Side-chain replacements in a nanobody designed against glycine cleavage system H protein

The target is a bacterial glycine cleavage system H protein.

Target sequence: MNFPADLKYTKDHEWIRVEGDVAYVGITDYAQGELGEIVYVDITTEGETVAKEEVFGTIEAVKTVSDLFMPVSGEVLEVNAELEDAPELVNEDAYGKGWLIKISLTDASELEELLSAEDYQKLIAK

Starting nanobody, numbered sequentially along the chain: QVQLQESGGGLVQPGGSLRLSCAASGLPVSRYTASWYRQAPGKERELVATTRAAGGSTQYADSVKGRFTISRDNAKNTVSLQMNSLKPEDTAVYYCNLDRRSLLSAENYWGQGTQVTVSS

Predicted complex (target, then binder):
């Protein structure tokens, strides 16, 4: 399934997978396909607390550079270091090896505002 | 509806100061990259100052560094440009710009502009 049911999604095409008190964040398989080849990921917010819907980094495809927005408020615990040498992991395995950041949640209630896999599918079908 | 309204322009003597304000409705300024541009008669619109949504990063045109300061006030939902030590060459229409470049979409909003005239 291109829309894993255990994830939550944003209208800006980020996903979040919650694992206890921490979570992983990336961009959806739909978004990577529409963007094309990812050539660079620039995330310098490691160690910082970033609020929901604020920018945590940027991602560069061949034709465009886009800001990446926090799905929920949290502290950026870890940036995926493999993307420095292999940004194409975002294209190849968007929900797995292509993860962008690991965060600790500062307000878990914000998860209730995010889209289910079903609602995200409806959003992009429009 | 998203609307940006600039204010604070006017006539001022060389060496004087003005504070421009950009009031936004329909969006929270905290989530946008905010910029001020200016356009003098017969010239192309140029970037004056910009501040990114996160990280507090700011950048200024060389011609205004040390004299102008961009800031935002999230509680009032405004972006401001403090202009000190004004010179005749600062005379222009000043425009507020809010930009958000998310995945697969871009939002870009302009205000109507406010005139700044630096003259004796």
């Amino acid at each position: 399934m291109n829309f894993p049911a255990d994830l939550k999604y944003t209208k800006d095409h980020e996903w979040i997978r919650v694992e206890g008190d921490v979570a992983y964040v990336g961009i959806t398989d739909y978004a990577q396909g529409e963007l094309g080849e990812i050539v660079y990921v620039d995330i310098t917010t490691e160690g910082e607390t970033v609020a929901k819907e604020e920018v945590f980094g940027t991602i560069e495809a061949v034709k465009t550079v886009s800001d990446l927005f926090m799905p929920v408020s949290g502290e950026v615990l870890e940036v995926n270091a493999e993307l420095e040498d292999a940004p194409e992991l975002v294209n190849e395995d968007a929900y797995g090896k292509g993860w962008l950041i690991k965060i600790s949640l500062t307000d878990a209630s914000e998860l209730e505002e995010l889209l289910s896999a079903e609602d995200y599918q409806k959003l992009i079908a429009k | 509806q998203v609307q940006l309204q600039e204010s604070g322009g006017g006539l001022v003597q060389p060496g004087g100061s003005l504070r421009l304000s950009c009031a936004a409705s329909g969006l929270p300024v905290s989530r946008y990259t905010a910029s001020w541009y200016r356009q003098a008669p017969g010239k192309e619109r140029e970037l004056v100052a910009t501040t990114r949504a996160a990280g507090g990063s700011t950048q200024y045109a060389d011609s205004v560094k040390g004299r102008f300061t961009i800031s935002r006030d999230n509680a009032k939902n405004t972006v401001s440009l403090q202009m000190n030590s004004l010179k005749p060459e600062d005379t222009a229409v000043y425009y507020c710009n809010l930009d958000r470049r998310s995945l697969l979409s871009a939002e870009n909003y302009w205000g109507q502009g406010t005139q700044v005239t630096v003259s004796s």

Every structure and every effect on binding described here is predicted by computation, and none is measured.

The first design carries Asp99Leu and Ser102Ala in the nanobody's CDR3 and is predicted to bind about as well as the start. Position 99 has no persistent contact with the target as either residue. Ala102 rests against target Asp12 and Phe69, as the serine does, and adds a hydrogen bond from its backbone to target Ser66 without evident benefit. The starting sequence remains the best design so far.

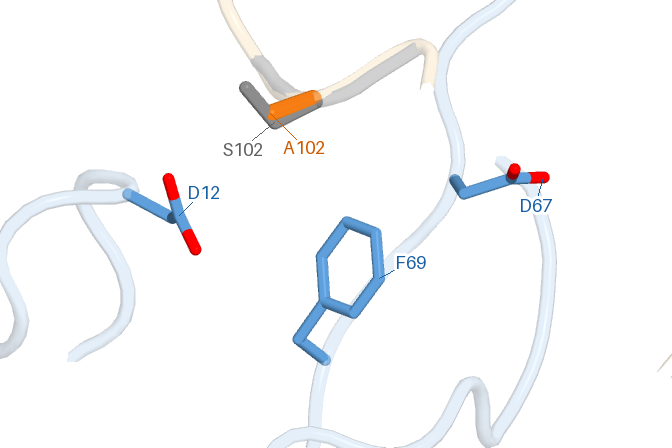
Ser102Ala beside target Asp12, Asp67 and Phe69, with the old side chain in gray, the new one in orange and target residues in blue. Here and below, any dashes link polar atoms that lie close in one sampled model; the discussion ignores those that don't recur across predictions.

Pairing Ala54Leu in CDR2 with Asp99Leu gives a design that outperforms the start in silico. Ala54 reaches only target Val55, whereas leucine extends to Phe56 and Gly57 as well. Elsewhere, binder Ser30 gains a hydrogen bond to target Glu54 and the Leu103 backbone gains one to target Ser66, while binder Arg52 loses its salt bridge to target Asp67. Since Leu99 still makes no lasting contact, the larger nonpolar surface at 54 is a plausible explanation, though it is not tested alone. Both replacements are carried forward.

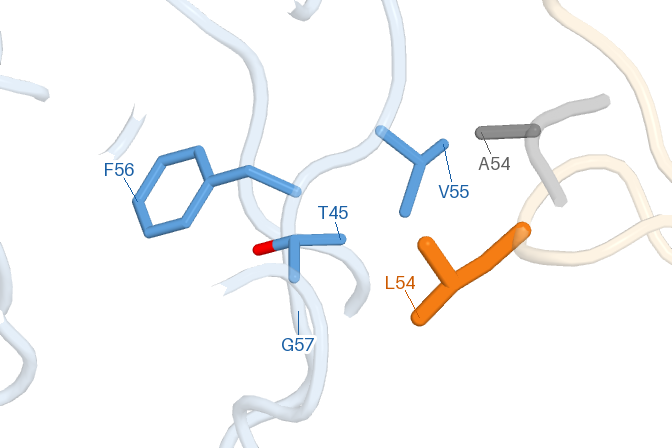
Ala54Leu with target Thr45, Val55, Phe56 and Gly57.

With Pro28Thr in CDR1 and Arg101Gln in CDR3 added, the modelled interaction gets stronger. Thr28 just grazes target Glu54, where proline has no regular contact. Gln101 keeps the arginine's main-chain hydrogen bond to the backbone of target Asp67, a bond that needs no particular side chain. These small differences do not explain the gain. Both replacements join the best design so far.

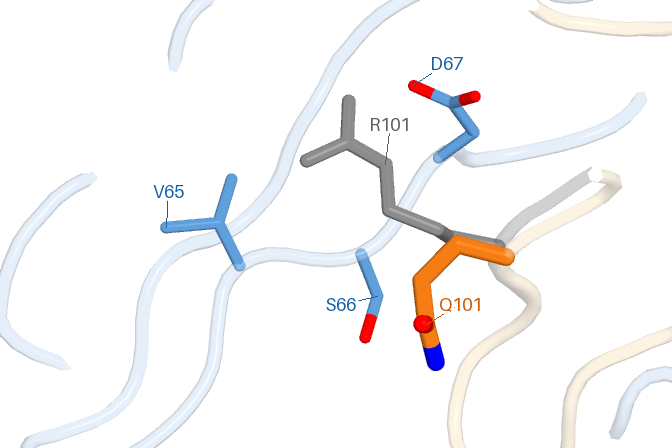
Arg101Gln with target Val65, Ser66 and Asp67.

A design with Val29Ile and Thr33Asn in CDR1 is expected to be a stronger binder than the best design so far. Thr33 only brushes target Asp67, but Asn33 forms a hydrogen bond to it, probably because the amide carries a donor farther from the backbone and within reach of the carboxylate. Neither valine nor isoleucine at 29 engages the target consistently, although an indirect contribution is possible. The pair is kept, and this becomes the best design so far.

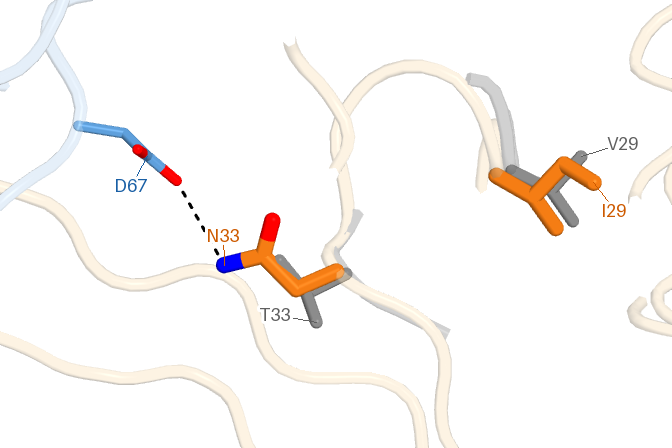
Thr33Asn and Val29Ile with target Asp67.

Introducing Leu103Gln and Leu104Val in CDR3 makes the modelled interaction much weaker. The leucines cover a largely nonpolar patch, Leu103 against target His13, Ile27 and Leu68, and Leu104 against target His13 and the helix residues Tyr30, Ala31, Glu34 and Leu35. Gln103 hydrogen-bonds to the target Asp67 backbone but leaves His13 and Leu68, and the shorter Val104 no longer reaches Ala31 or Leu35. A polar amide among hydrophobic residues and reduced coverage of the helix could both be costly. Neither replacement is kept.

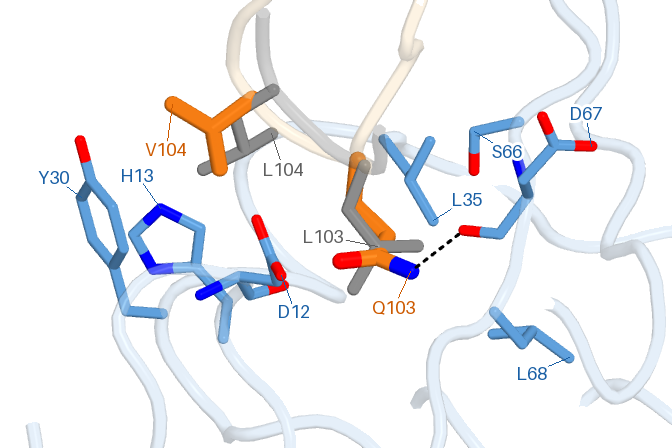
Leu103Gln and Leu104Val with target Asp12, His13, Tyr30, Leu35, Ser66, Asp67 and Leu68.

The design with Arg52Lys and Arg100Lys is predicted to bind worse. In the best design so far, Arg52 again forms a salt bridge with target Asp67; Lys52 makes no sustained contact, and the hydrogen bond from binder Asn33 to the same aspartate also disappears. Lys100 preserves the salt bridge to target Asp12 and the contact with Phe69. The loss therefore seems to centre on Asp67, which arginine's longer, broader side chain may reach more easily. Both arginines stay.

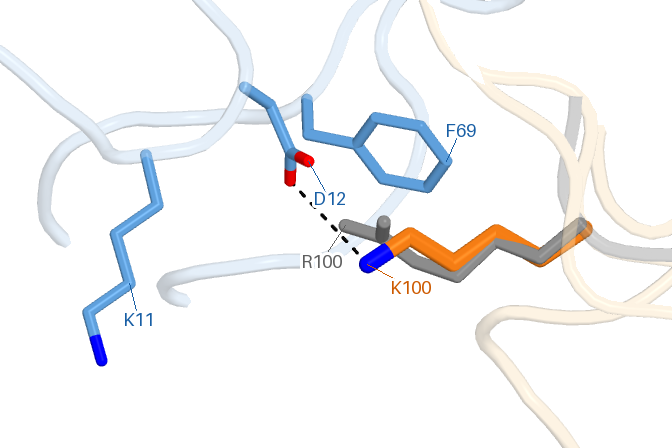
Arg100Lys with target Lys11, Asp12 and Phe69.

Combining Thr28Asn with Leu104Tyr yields a design that underperforms by a wide margin in silico and is dropped. It cannot be placed reliably on the target, so its contacts are unknown. Thr28 lies at the fringe of the interface, while Leu104 fits against the target helix, so one reasonable guess is that the bulky tyrosine ring cannot be accommodated there.

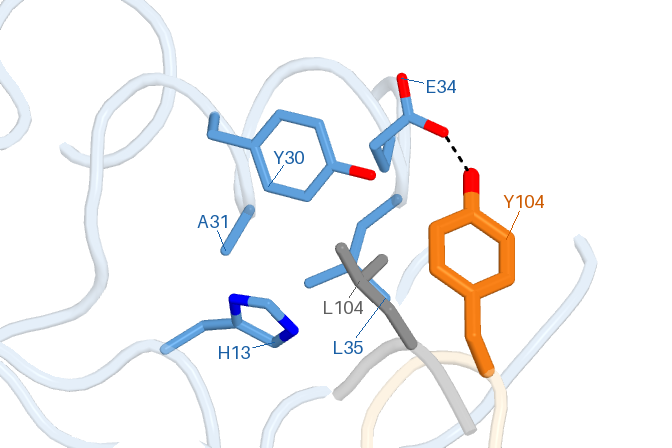
Leu104Tyr with target His13, Tyr30, Ala31, Glu34 and Leu35.

With Ser102Phe and Leu103Arg, the nanobody is expected to be a far weaker binder, and the prediction settles on no trustworthy arrangement of the complex. A large ring replaces the small serine beside target Asp12 and Phe69, and a charged group replaces the leucine next to target Ile27 and Leu68. Either might disturb the seating of CDR3, and neither is retained.

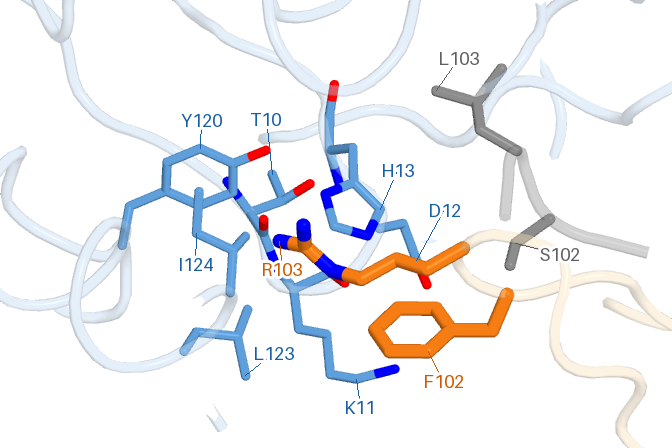
Leu103Arg and Ser102Phe, overlaid on the earlier design's pose, with target Thr10, Lys11, Asp12, His13, Tyr120, Leu123 and Ile124.

The CDR1 replacements Ser30Lys and Arg31His weaken the modelled interaction. Lys30 turns the serine's hydrogen bond with target Glu54 into a salt bridge. His31, however, merely lies against target Glu53, whereas Arg31 pairs with both Glu53 and Glu54. Histidine is shorter and mostly uncharged at neutral pH, and the new lysine apparently does not compensate at this acidic site. The best design so far is unchanged.

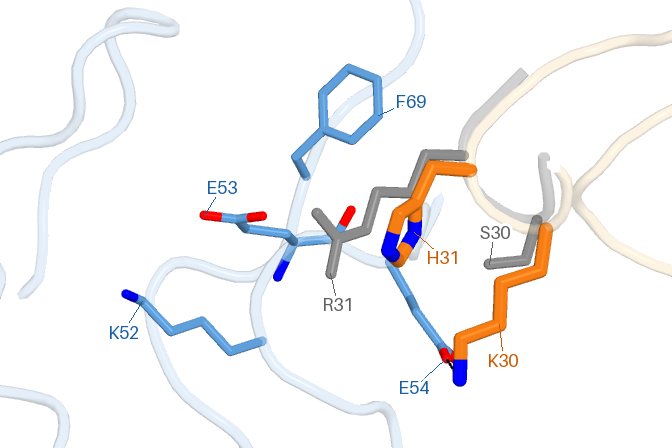
Arg31His and Ser30Lys with target Lys52, Glu53, Glu54 and Phe69.

A design bearing Gln101Thr and Leu103Met underperforms in silico and is set aside. Thr101 maintains the backbone bond to target Asp67. Met103 keeps the leucine's partners and also reaches target Glu14, Leu35, Ile59 and Ser66, but binder Asn33 and Ser102 lose their hydrogen bonds, and Leu104 loses touch with target Ala31. A longer side chain may thus meet more of the target while unsettling the contacts around it.

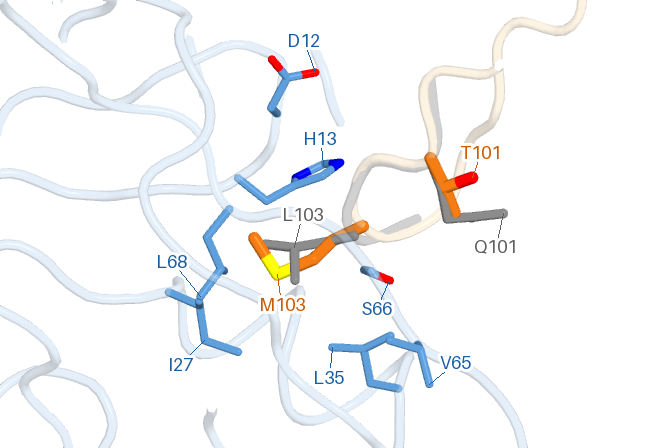
Leu103Met and Gln101Thr with target Asp12, His13, Ile27, Leu35, Val65, Ser66 and Leu68.

When Asn33His accompanies Gln101Arg, which restores the starting residue, the design is predicted to bind worse. His33 still hydrogen-bonds to target Asp67, and Arg101 keeps the backbone bond to that residue while adding contact with target Val65. The contacts offer no clear reason for the decline, although its direction agrees with the earlier gains in the designs that introduced Gln101 and Asn33. Those residues remain.

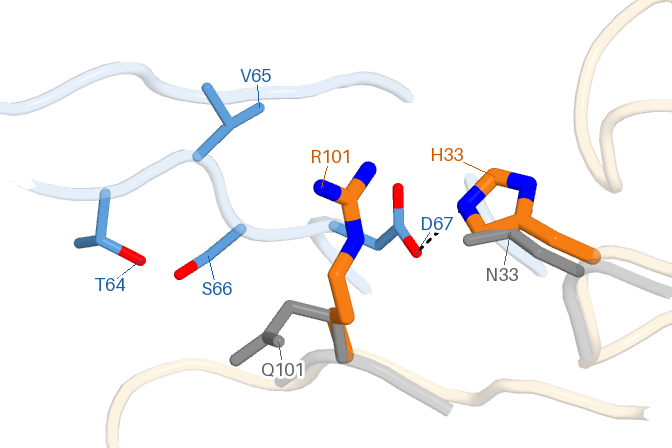
Gln101Arg and Asn33His with target Thr64, Val65, Ser66 and Asp67.

Leu54Tyr together with Leu103Arg is predicted to bind far worse, and no dependable binding geometry emerges. Both leucines make nonpolar contacts in the best design so far, Leu54 with target Val55 and Gly57 and Leu103 with the patch around target Ile27. The same result in the other design containing Arg103 casts suspicion on that residue and leaves the effect of Tyr54 unresolved. The design is discarded.

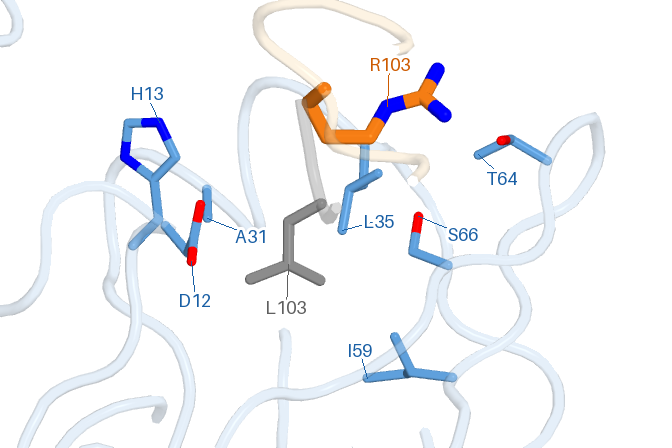
Leu103Arg, overlaid on the earlier design's pose, with target Asp12, His13, Ala31, Leu35, Ile59, Thr64 and Ser66.

With Arg100Phe and Leu103Ile, the modelled interaction gets much weaker. Phe100 stays against target Phe69 but cannot form the arginine's salt bridge with Asp12. Ile103 touches target Ala31 and Leu35 in place of Leu68, which suggests that branching matters even between isomers. Binder Arg31 also trades target Glu54 for Asp12, and binder Asn33 loses its hydrogen bond. The cost cannot be divided between the replacements, and both are rejected.

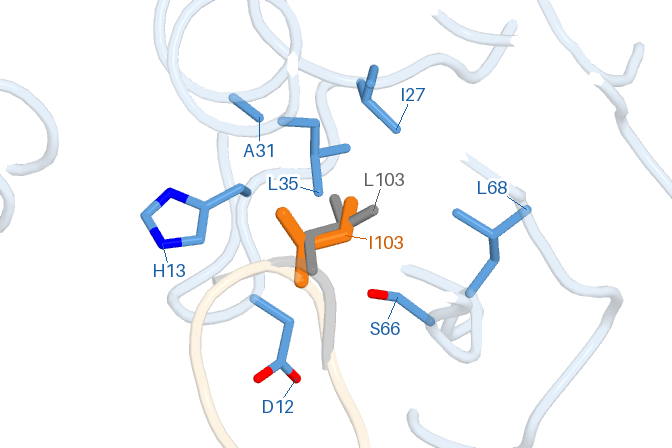
Leu103Ile with target Asp12, His13, Ile27, Ala31, Leu35, Ser66 and Leu68.

The design containing Arg31Lys and Gln101Lys is expected to be a weaker binder and is not adopted. Lys101 retains the backbone bond to target Asp67 and adds a hydrogen bond to Thr64. Lys31 keeps the salt bridge to target Glu53 but not that to Glu54. Positive charge alone may be insufficient at 31, where a guanidinium group can span neighbouring carboxylates more readily than an amine.

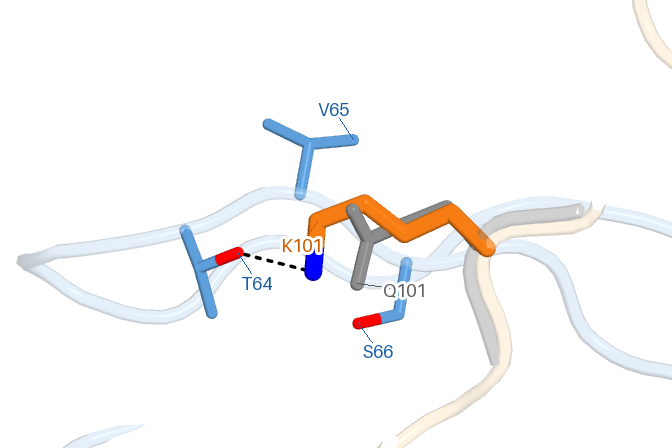
Gln101Lys with target Thr64, Val65 and Ser66.

Asn33Thr, a return to the starting residue, combined with Ser102Met underperforms the best design so far in silico. Thr33 gives up the hydrogen bond to target Asp67. Met102 reproduces the serine's contacts with target Asp12, Phe69 and Ser66, although the adjacent binder Leu103 parts from target Leu68. The result fits a useful role for Asn33 without excluding a penalty for bulk at 102. Neither replacement is carried forward.

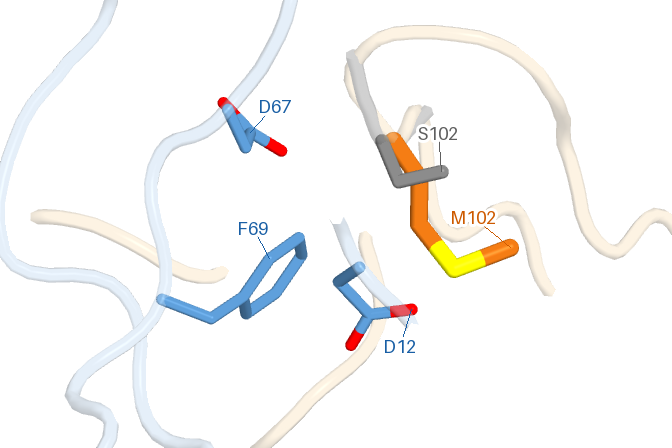
Ser102Met with target Asp12, Asp67 and Phe69.

Making Arg31Lys and Arg52Lys together gives a design that is predicted to bind worse. Each lysine behaves much as it does in its earlier pairing: Lys31 bridges to target Glu53 without Glu54, and Lys52 fails to hold target Asp67, which also loses its bond to binder Asn33. The recurrence supports a preference for arginine's geometry at these acidic sites, and the arginines are retained.

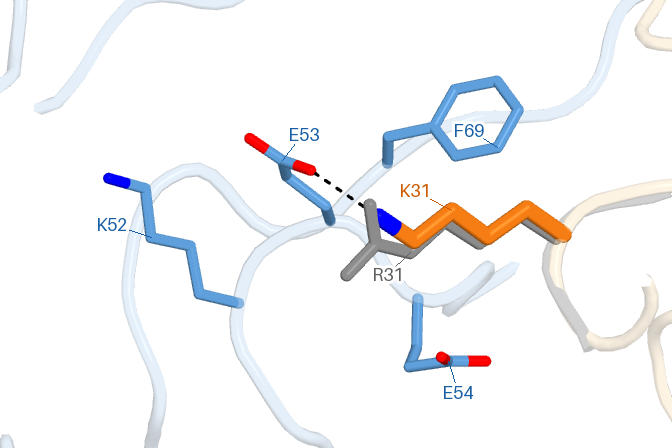
Arg31Lys with target Lys52, Glu53, Glu54 and Phe69.

A nanobody with Arg31Ser and Leu104Arg is expected to be a much weaker binder. Ser31 touches target Phe69 and has no charge with which to pair with Glu53 or Glu54. Arg104 forms a salt bridge with target Asp12 but abandons His13 and the helix. The new ion pair presumably cannot repay the loss of both an electrostatic and a hydrophobic anchor, and the best design so far stands.

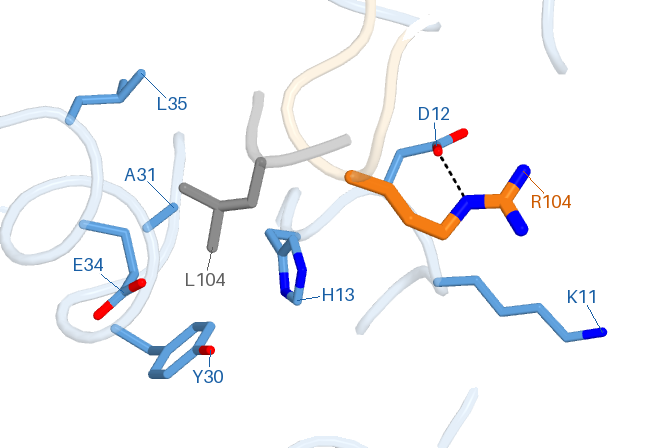
Leu104Arg with target Lys11, Asp12, His13, Tyr30, Ala31, Glu34 and Leu35.

The combination of Ser102Asn and Leu103Lys greatly underperforms in silico and is not kept. Asn102 hydrogen-bonds to target Asp12, and Lys103 forms a salt bridge with target Glu14 and hydrogen bonds to the backbones of Asp12 and Asp67. In exchange, position 103 leaves target His13 and Leu68, binder Leu104 separates from target Ala31 and Leu35, and the bonds from binder positions 33 and 102 to target Asp67 and Ser66 vanish. Added polar contacts appear to be a poor substitute for the fit of the leucines.

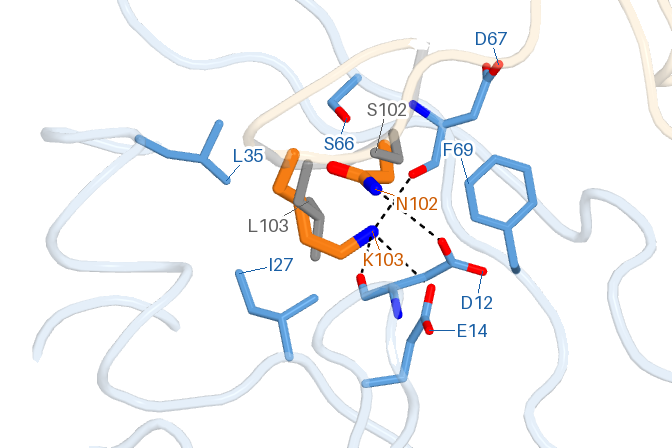
Leu103Lys and Ser102Asn with target Asp12, Glu14, Ile27, Leu35, Ser66, Asp67 and Phe69.

The best design overall carries Pro28Thr, Val29Ile, Thr33Asn, Ala54Leu, Asp99Leu and Arg101Gln. It is predicted to bind far better than the starting nanobody, and its interface is modelled with confidence.

Final sequence: QVQLQESGGGLVQPGGSLRLSCAASGLTISRYNASWYRQAPGKERELVATTRALGGSTQYADSVKGRFTISRDNAKNTVSLQMNSLKPEDTAVYYCNLLRQSLLSAENYWGQGTQVTVSS

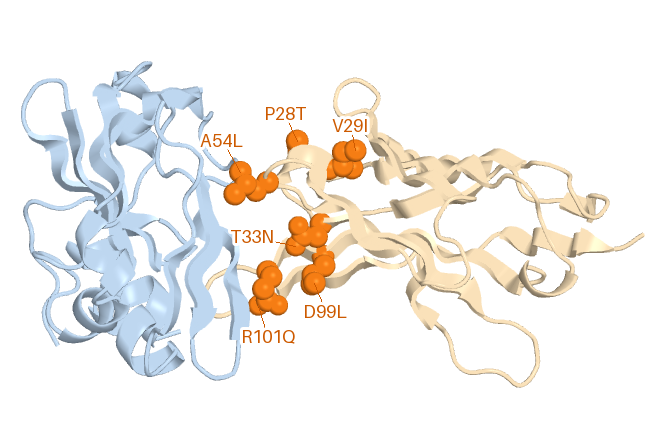
The whole final complex, with the target in pale blue, the binder in pale orange and the side chains that differ from the start as orange spheres.

Against this target, the predictions favor a nonpolar anchor made of binder Leu103 and Leu104, the first against target His13, Ile27 and Leu68 and the second along the helix from Tyr30 to Leu35. Every design that alters either leucine is predicted to bind worse, usually by a large margin, although each contains a second replacement. Polar and charged residues are best avoided here, and even designs with methionine, isoleucine or valine fall short.

Around this anchor, the predictions favor arginine facing the target's acidic residues: binder Arg31 at Glu53 and Glu54, Arg52 at Asp67, and Arg100 at Asp12. Lysine loses salt bridges at 31 and 52 but preserves the one at 100, where the case for arginine in particular is less certain. They also favor binder Asn33 and Ser30 as hydrogen-bond partners for target Asp67 and Glu54, respectively, and leucine over alanine at 54, beside target Val55 and Gly57.

Binder positions 101 and 102 bond to the target's Ser66–Asp67 strand through their backbones, with glutamine preferred at 101 and a small residue at 102. Thr28, Ile29 and Leu99 make little or no contact, and their individual value is unknown. Throughout, the predictions disfavor gaining a new contact at the expense of the leucine packing or the existing bonds to the target's carboxylates.